# Editing a nanobody against a cyanobacterial GST C-terminal domain-containing protein

Target sequence: MSNLYEILNKIKEAPGIYLGRPSVSDLFMFLMGYEFARSEMDVDLDEEEELFYDSFQPWLQQRLRVLSVSRWAKLIMLSCHDEKAGFDKFFFLLDEFRQQARQQVA

Starting nanobody: QWQLVESGGGLVQAGGSLRLSCTASGFTISKYRMGWYRQTAGNEREWVALISAFGFILYADSVKGRFTISRDNAKNTVYLQMNSLKPEDTAVYYCTAIRFKHGWFDIEEYWGQGTPVTVSS

Predicted complex (target, then binder):
Amino acid sequence: MSNLYEILNKIKEAPGIYLGRPSVSDLFMFLMGYEFARSEMDVDLDEEEELFYDSFQPWLQQRLRVLSVSRWAKLIMLSCHDEKAGFDKFFFLLDEFRQQARQQVA
Amino acid sequence: QWQLVESGGGLVQAGGSLRLSCTASGFTISKYRMGWYRQTAGNEREWVALISAFGFILYADSVKGRFTISRDNAKNTVYLQMNSLKPEDTAVYYCTAIRFKHGWFDIEEYWGQGTPVTVSS
Repeated sequence: MSNLYEILNKIKEAPGIYLGRPSVSDLFMFLMGYEFARSEMDVDLDEEEELFYDSFQPWLQQRLRVLSVSRWAKLIMLSCHDEKAGFDKFFFLLDEFRQQARQQVA
Repeated sequence: QWQLVESGGGLVQAGGSLRLSCTASGFTISKYRMGWYRQTAGNEREWVALISAFGFILYADSVKGRFTISRDNAKNTVYLQMNSLKPEDTAVYYCTAIRFKHGWFDIEEYWGQGTPVTVSS
């Protein structure tokens, strides 16, 4: 099974194929389905995937300076006019998160 | 019988320091995101410091520069060093351990019972 970042790269390049449109809310739901399938198939996460699931949400709350516990798609949409802008912002923020995480690895 | 046991809380003067400890029994913390949350009366719990299984650390803005989280996997323990304490740091502090084995559908989550911290002016 392709890992999280392989799937995210495919969706970023061709959101029409996987989501029908570039939409951060639809991306969130797509990832919920992917996670459900991995859970049902008992497929382990690798280290970088585990870091996303355990740290992206709290990192995002701090990065966006919000106290809300809403999930990351909803948080991103707070500052976006439409779902496409939210989709683009997710990938921008994801890249920033990954760069910061790499910088902290000793 | 899994549990997290906090220690090190108490009463301290403003400007003082405390070191909280949280030791796990019944499981090993090596694969878990460890963390400290706090709760003041009438409010929801808020995270204060988080440390991933891989050493990625986050601090709430209100404690950054004053609090330090660390983990010692060999001792199955996570610590919170709290310096330059302020009255607004008064809360019940909770230790957490959480693991996302298959993402957000397969979550193992443990909470301690809490240790009170009171910072007097």

The site on the target, a GST C-terminal domain-containing protein from Cyanobacteriota, was mostly helical. It mixed acidic residues (E35, D42, E47, E50, D54) with nonpolar and aromatic ones (F36, L51, Y53, P58, W59, F97). All structures and binding outcomes here came from computation, not measurement.

Each step edited the working design, meaning the best binder so far.

## Step 1: F56→N

The binder's F56, in CDR2, lay against target L51, S55, W59, F97, Q100, A101 and Q104. When F56→N was assessed, the binder was predicted to underperform the starting design by far. N56 hydrogen-bonded to target Q104 and the A101 backbone but packed only against L51, so the new bonds apparently could not replace a buried ring. F56 stayed.

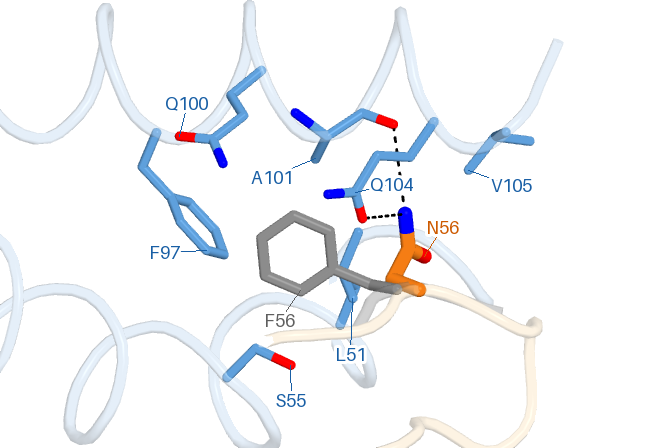
F56→N near target L51, F97, A101 and Q104, with the old side chain gray, the new one orange and target residues blue. In every panel, a dashed line is a polar contact in that particular model; the text follows the consensus of the predictions, so the two can differ.

## Step 2: F56→Y and I57→K

Beside F56 and its broad patch, the binder's I57 made a backbone hydrogen bond to target Q104. These edits probably left the binder holding less tightly, according to the prediction, and were dropped. Y56 met only target W59, and K57 grazed Q62. The added hydroxyl or charge may have shifted the loop, though neither was tested alone.

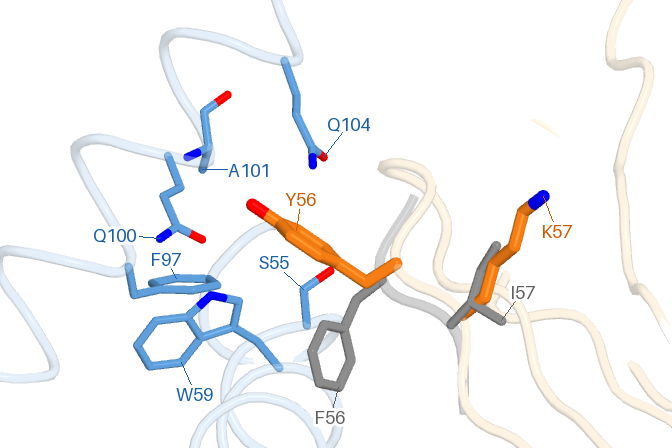
F56→Y and I57→K near target W59, F97 and Q104, with the old binder laid onto the new pose.

## Step 3: R33→K and H102→T

R33, in CDR1, rested on target D54 and hydrogen-bonded to its backbone. H102, in CDR3, touched target S39 and bonded to D42. Within the binder, the pair sharply decreased predicted affinity and was discarded. K33 kept the D54 contacts, while T102 bonded to S39 but lost D42. Shorter reach at either position could have contributed.

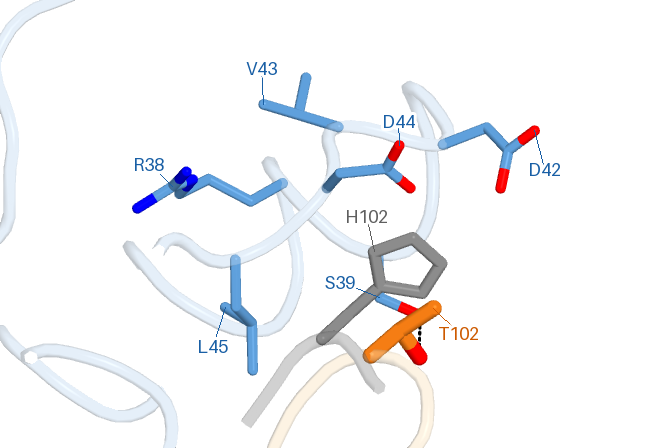
H102→T near target R38, S39 and D42.

## Step 4: G103→V

G103, in CDR3, only brushed target L45 and Y53. Carrying G103→V, the binder was predicted to bind worse than the working design. V103 gained contact with target E35 and Y53, but binder H102 lost D42 and binder W47 lost P58. The loop may have needed the flexibility of glycine, which stayed.

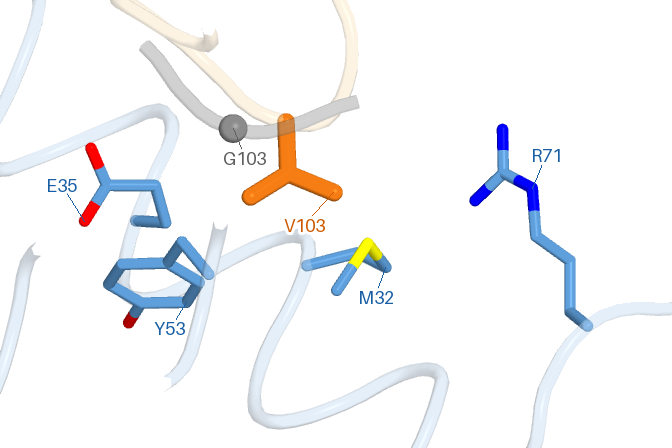
G103→V near target E35 and Y53, with the old binder laid onto the new pose.

## Step 5: W104→Y

W104, in CDR3, sat among target E35, F52, Y53 and W72, hydrogen-bonding to the Y53 backbone. On assessment, the edited binder was predicted to outperform the working design. Y104 kept contact with Y53 and made a backbone hydrogen bond to E35, although binder H102 lost target D42. The smaller ring perhaps seated the loop more comfortably. The edit was carried forward.

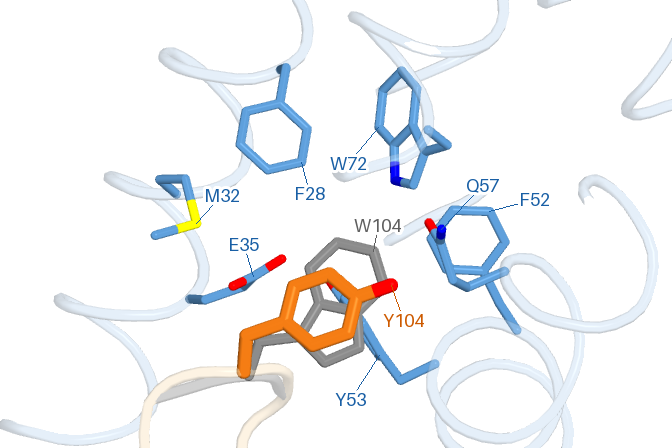
W104→Y near target E35, F52, Y53 and W72.

## Step 6: S52→N

The binder's S52, in CDR2, scarcely reached target L51, D54 and S55. S52→N probably tightened binding, as modelled, and was kept. N52 lay against D54 and hydrogen-bonded to it. That longer polar reach seemingly outweighed two losses: binder F54's contact with target L51, and binder R99's salt bridge to target E50.

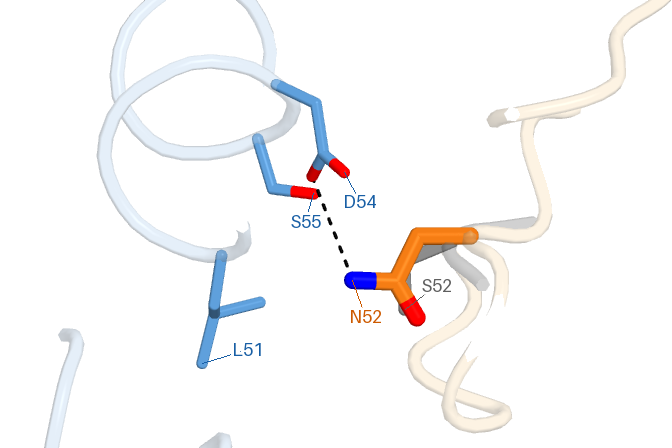
S52→N near target L51, D54 and S55.

## Step 7: L58→F and G103→V

The binder's L58, in CDR2, leaned on target P58 and W59, while G103 skimmed target L45 and Y53. Together the edits greatly decreased predicted affinity and were dropped. No reliable pose emerged, so contacts could not explain the result. G103→V had already been unfavorable alone, and the share due to L58→F remained unknown.

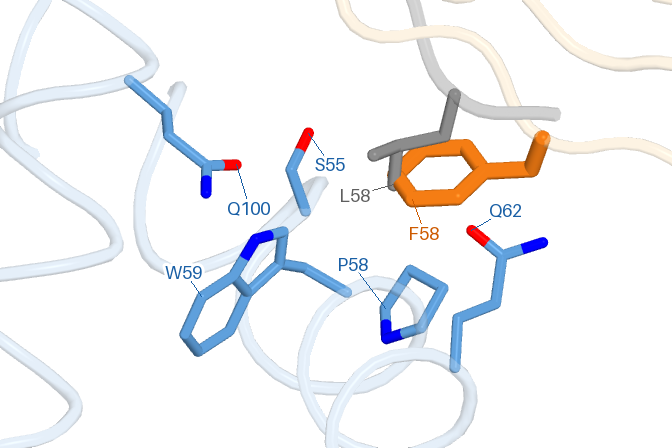
L58→F near target P58, W59 and Q62.

## Step 8: Y104→F and F105→I

In the working design, Y104 touched target Y53 and R71, and its neighbor F105 touched target F36. Carrying both edits, the binder was predicted to bind about as well as before. Both new residues made backbone hydrogen bonds to target E35 and rested against it, with F104 also meeting Y53 and W72, and I105 meeting F36. This patch seemed to tolerate different nonpolar shapes. The working design was unchanged.

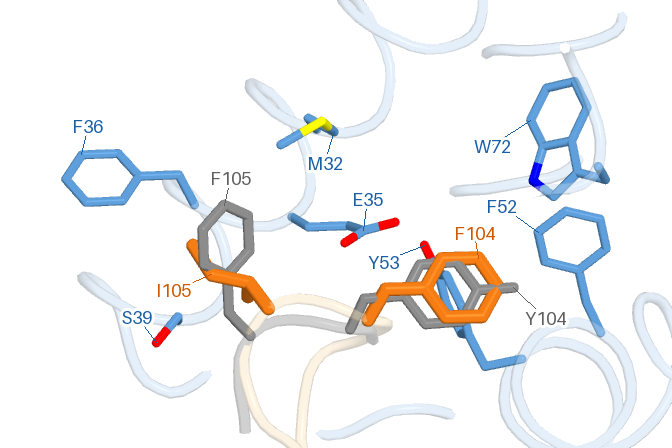
Y104→F and F105→I near target E35, F36, Y53 and W72.

## Step 9: L50→G

The binder's L50, in CDR2, sat against target P58. With L50→G assessed, the binder fell far below the working design in predicted binding. G50 made no lasting contact, and framework W47 also lost P58. Leucine probably both covered the proline and supported W47, and it was retained.

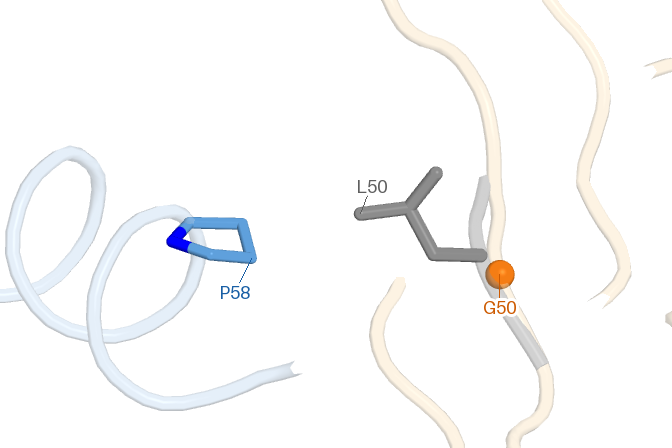
L50→G beside target P58.

## Step 10: F54→H and F105→I

The binder's F54, in CDR2, lay on target E47 and E50, and F105 on target F36. The edits were predicted to leave the binder holding more tightly, and both were adopted. H54 kept E47 and hydrogen-bonded to E50. I105 kept F36, adding packing and a backbone bond to target E35, while framework D61 engaged target Q62. A polar ring plausibly suited the glutamates, but neither edit was isolated.

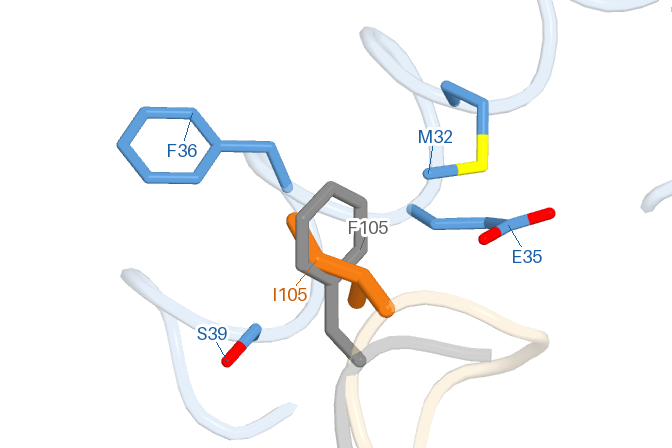
F105→I near target M32, E35, F36 and S39.

## Step 11: L58→A

The binder's L58 covered target P58 and W59. Within the binder, L58→A cut predicted affinity steeply. A58 had no consistent partner, and binder Y59 lost its backbone bond to target Q62. A methyl group was probably too short for this nonpolar surface, so leucine stayed.

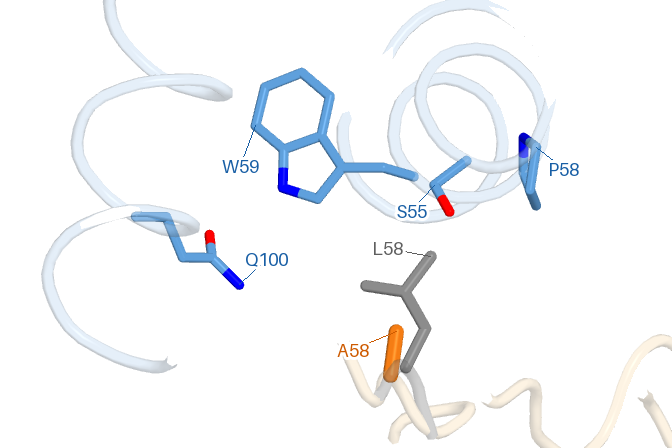
L58→A near target P58 and W59.

## Step 12: Y104→K

Y104 now nestled among target F28, Y53, R71 and W72, with a backbone bond to E35. Carrying Y104→K, the binder was expected to bind worse than the working design. K104 kept only Y53, and binder I105 lost its backbone bond to E35. Lysine likely fitted this aromatic cluster poorly, and a new salt bridge from binder D61 to target R65 did not compensate. Y104 stayed.

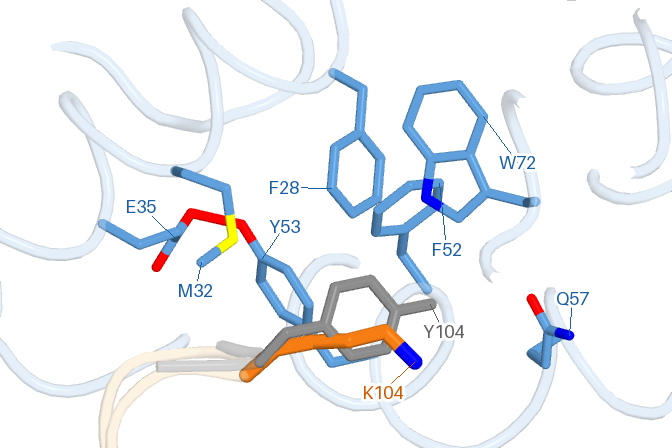
Y104→K near target F28, E35, Y53 and W72.

## Step 13: H54→Y and I57→S

The binder's H54 touched target E47 and bonded to E50, while I57's backbone bonded to target Q104. When the pair was assessed, the binder was predicted to underperform the working design, so neither edit was kept. Those contacts survived and S57 added a bond to Q104, leaving no local explanation. The cost may have lain in the framework, where W47 lost target P58 and D61 lost target Q62.

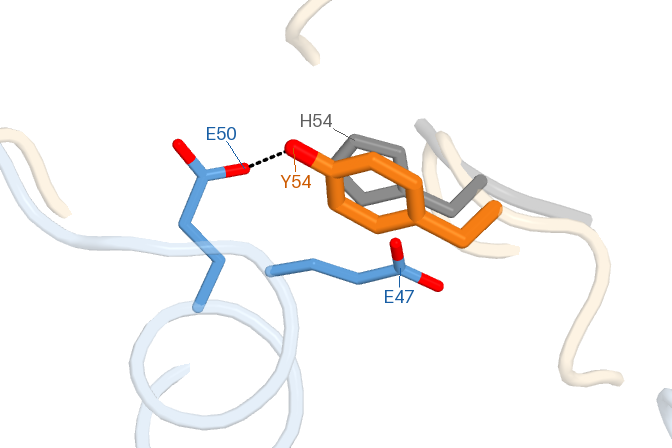
H54→Y near target E47 and E50.

## Step 14: R33→W

The binder's R33 still lay along target D54, bonded to its backbone. By the prediction, R33→W probably left binding far looser, and it was dropped. The variant could not be placed with confidence. One possibility was that a rigid indole did not fit where the slender arginine had.

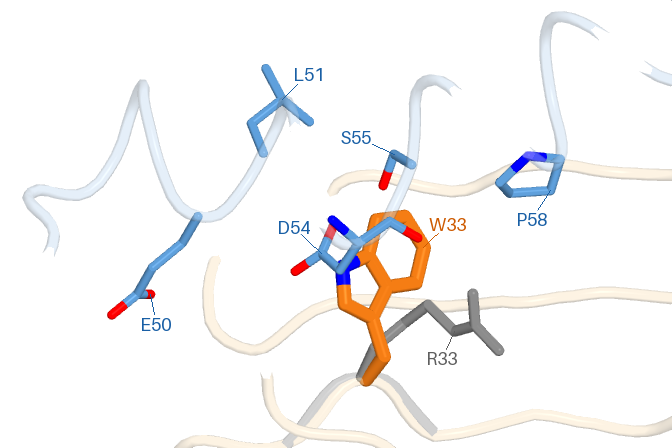
R33→W near target D54 and P58, with the variant laid onto the earlier design's pose.

## Step 15: F56→N

The binder's F56 now contacted target L51, S55, F97, A101, Q104 and V105. In this background, F56→N greatly decreased computed affinity. N56 retained only L51, suggesting again that the patch needed a large hydrophobic side chain. F56 stayed.

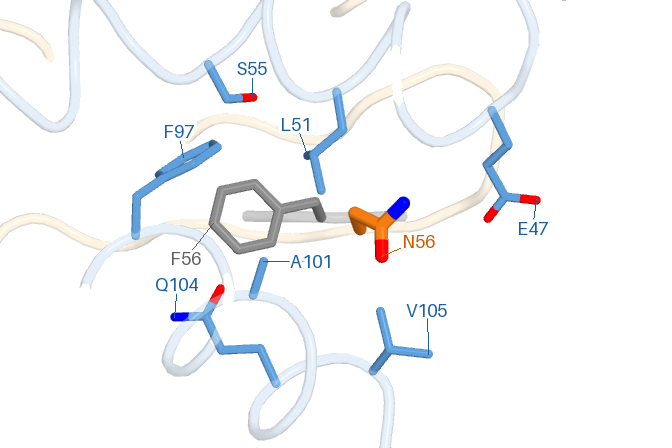
F56→N near target L51, F97, A101 and V105.

## Step 16: R33→K

This edit replaced only R33, which contacted target D54 and bonded to its backbone. Carrying R33→K, the binder was predicted to bind worse than the working design. K33 made the same contacts, so these did not explain the drop, although binder D61 lost its backbone bond to target Q62. Arginine stayed; its flat guanidinium group may have offered more than charge alone.

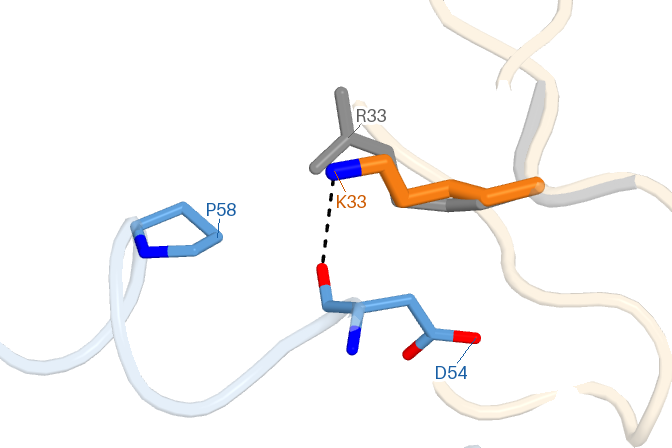
R33→K near target D54 and P58.

## Step 17: R33→H and I105→N

R33 was bonded to target D54, while I105 lay on target E35 and F36 with a backbone bond to E35. Assessed with both edits, the binder was predicted to trail the working design by a wide margin. H33 touched D54 without the hydrogen bond, and N105 merely grazed target M32. Either the missing bond or the lost nonpolar cover could have mattered. Both edits were discarded.

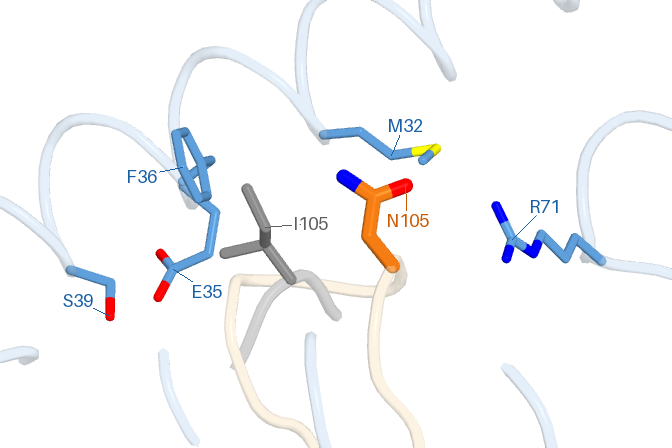
I105→N near target M32, E35 and F36.

## Step 18: R33→Y

The binder's R33 again began against target D54, bonded to its backbone. R33→Y probably left the binder holding far less tightly, as computed, and was not kept. There was no dependable pose to inspect, but as with tryptophan, a ring may have been unable to reproduce arginine's fit.

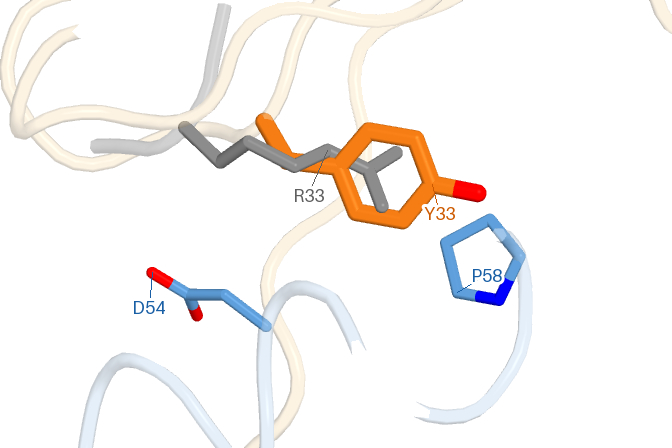
R33→Y near target D54 and P58.

## The resulting design

The best design overall carried S52→N, F54→H, W104→Y and F105→I, and was predicted to bind far better than the start, with a confidently modelled interface.

Final sequence: QWQLVESGGGLVQAGGSLRLSCTASGFTISKYRMGWYRQTAGNEREWVALINAHGFILYADSVKGRFTISRDNAKNTVYLQMNSLKPEDTAVYYCTAIRFKHGYIDIEEYWGQGTPVTVSS

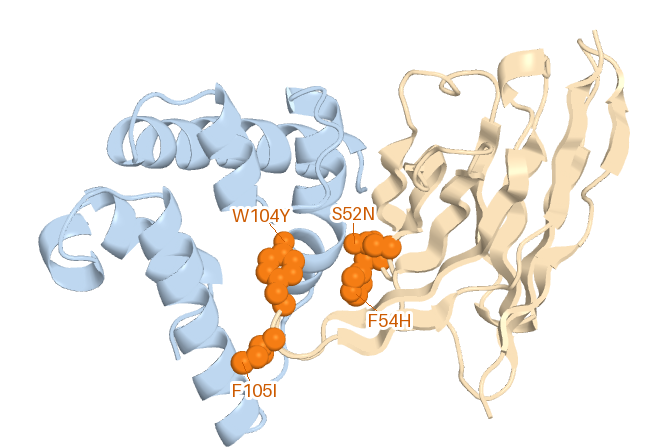
The whole final complex, with the target pale blue, the binder pale orange and side chains that differ from the start as orange spheres.

## What the predictions favored

The predictions favored substantial hydrophobic side chains in CDR2: F56 on the target patch around L51, F97 and A101, and L50 and L58 around target P58. Shrinking any of them was very costly.

The target's acidic stretch favored hydrogen-bond donors, with binder R33 and N52 at D54 and binder H54 at E50. In CDR3, the preference was for Y104 among the target's aromatics and a nonpolar residue at 105 against target F36. H54 and I105 showed a benefit only as a pair.

The edits to avoid were replacing R33, even with lysine, putting valine at 103 and putting lysine at 104. Extra hydrogen bonds did not rescue predicted binding when they came at the price of F56's hydrophobic packing.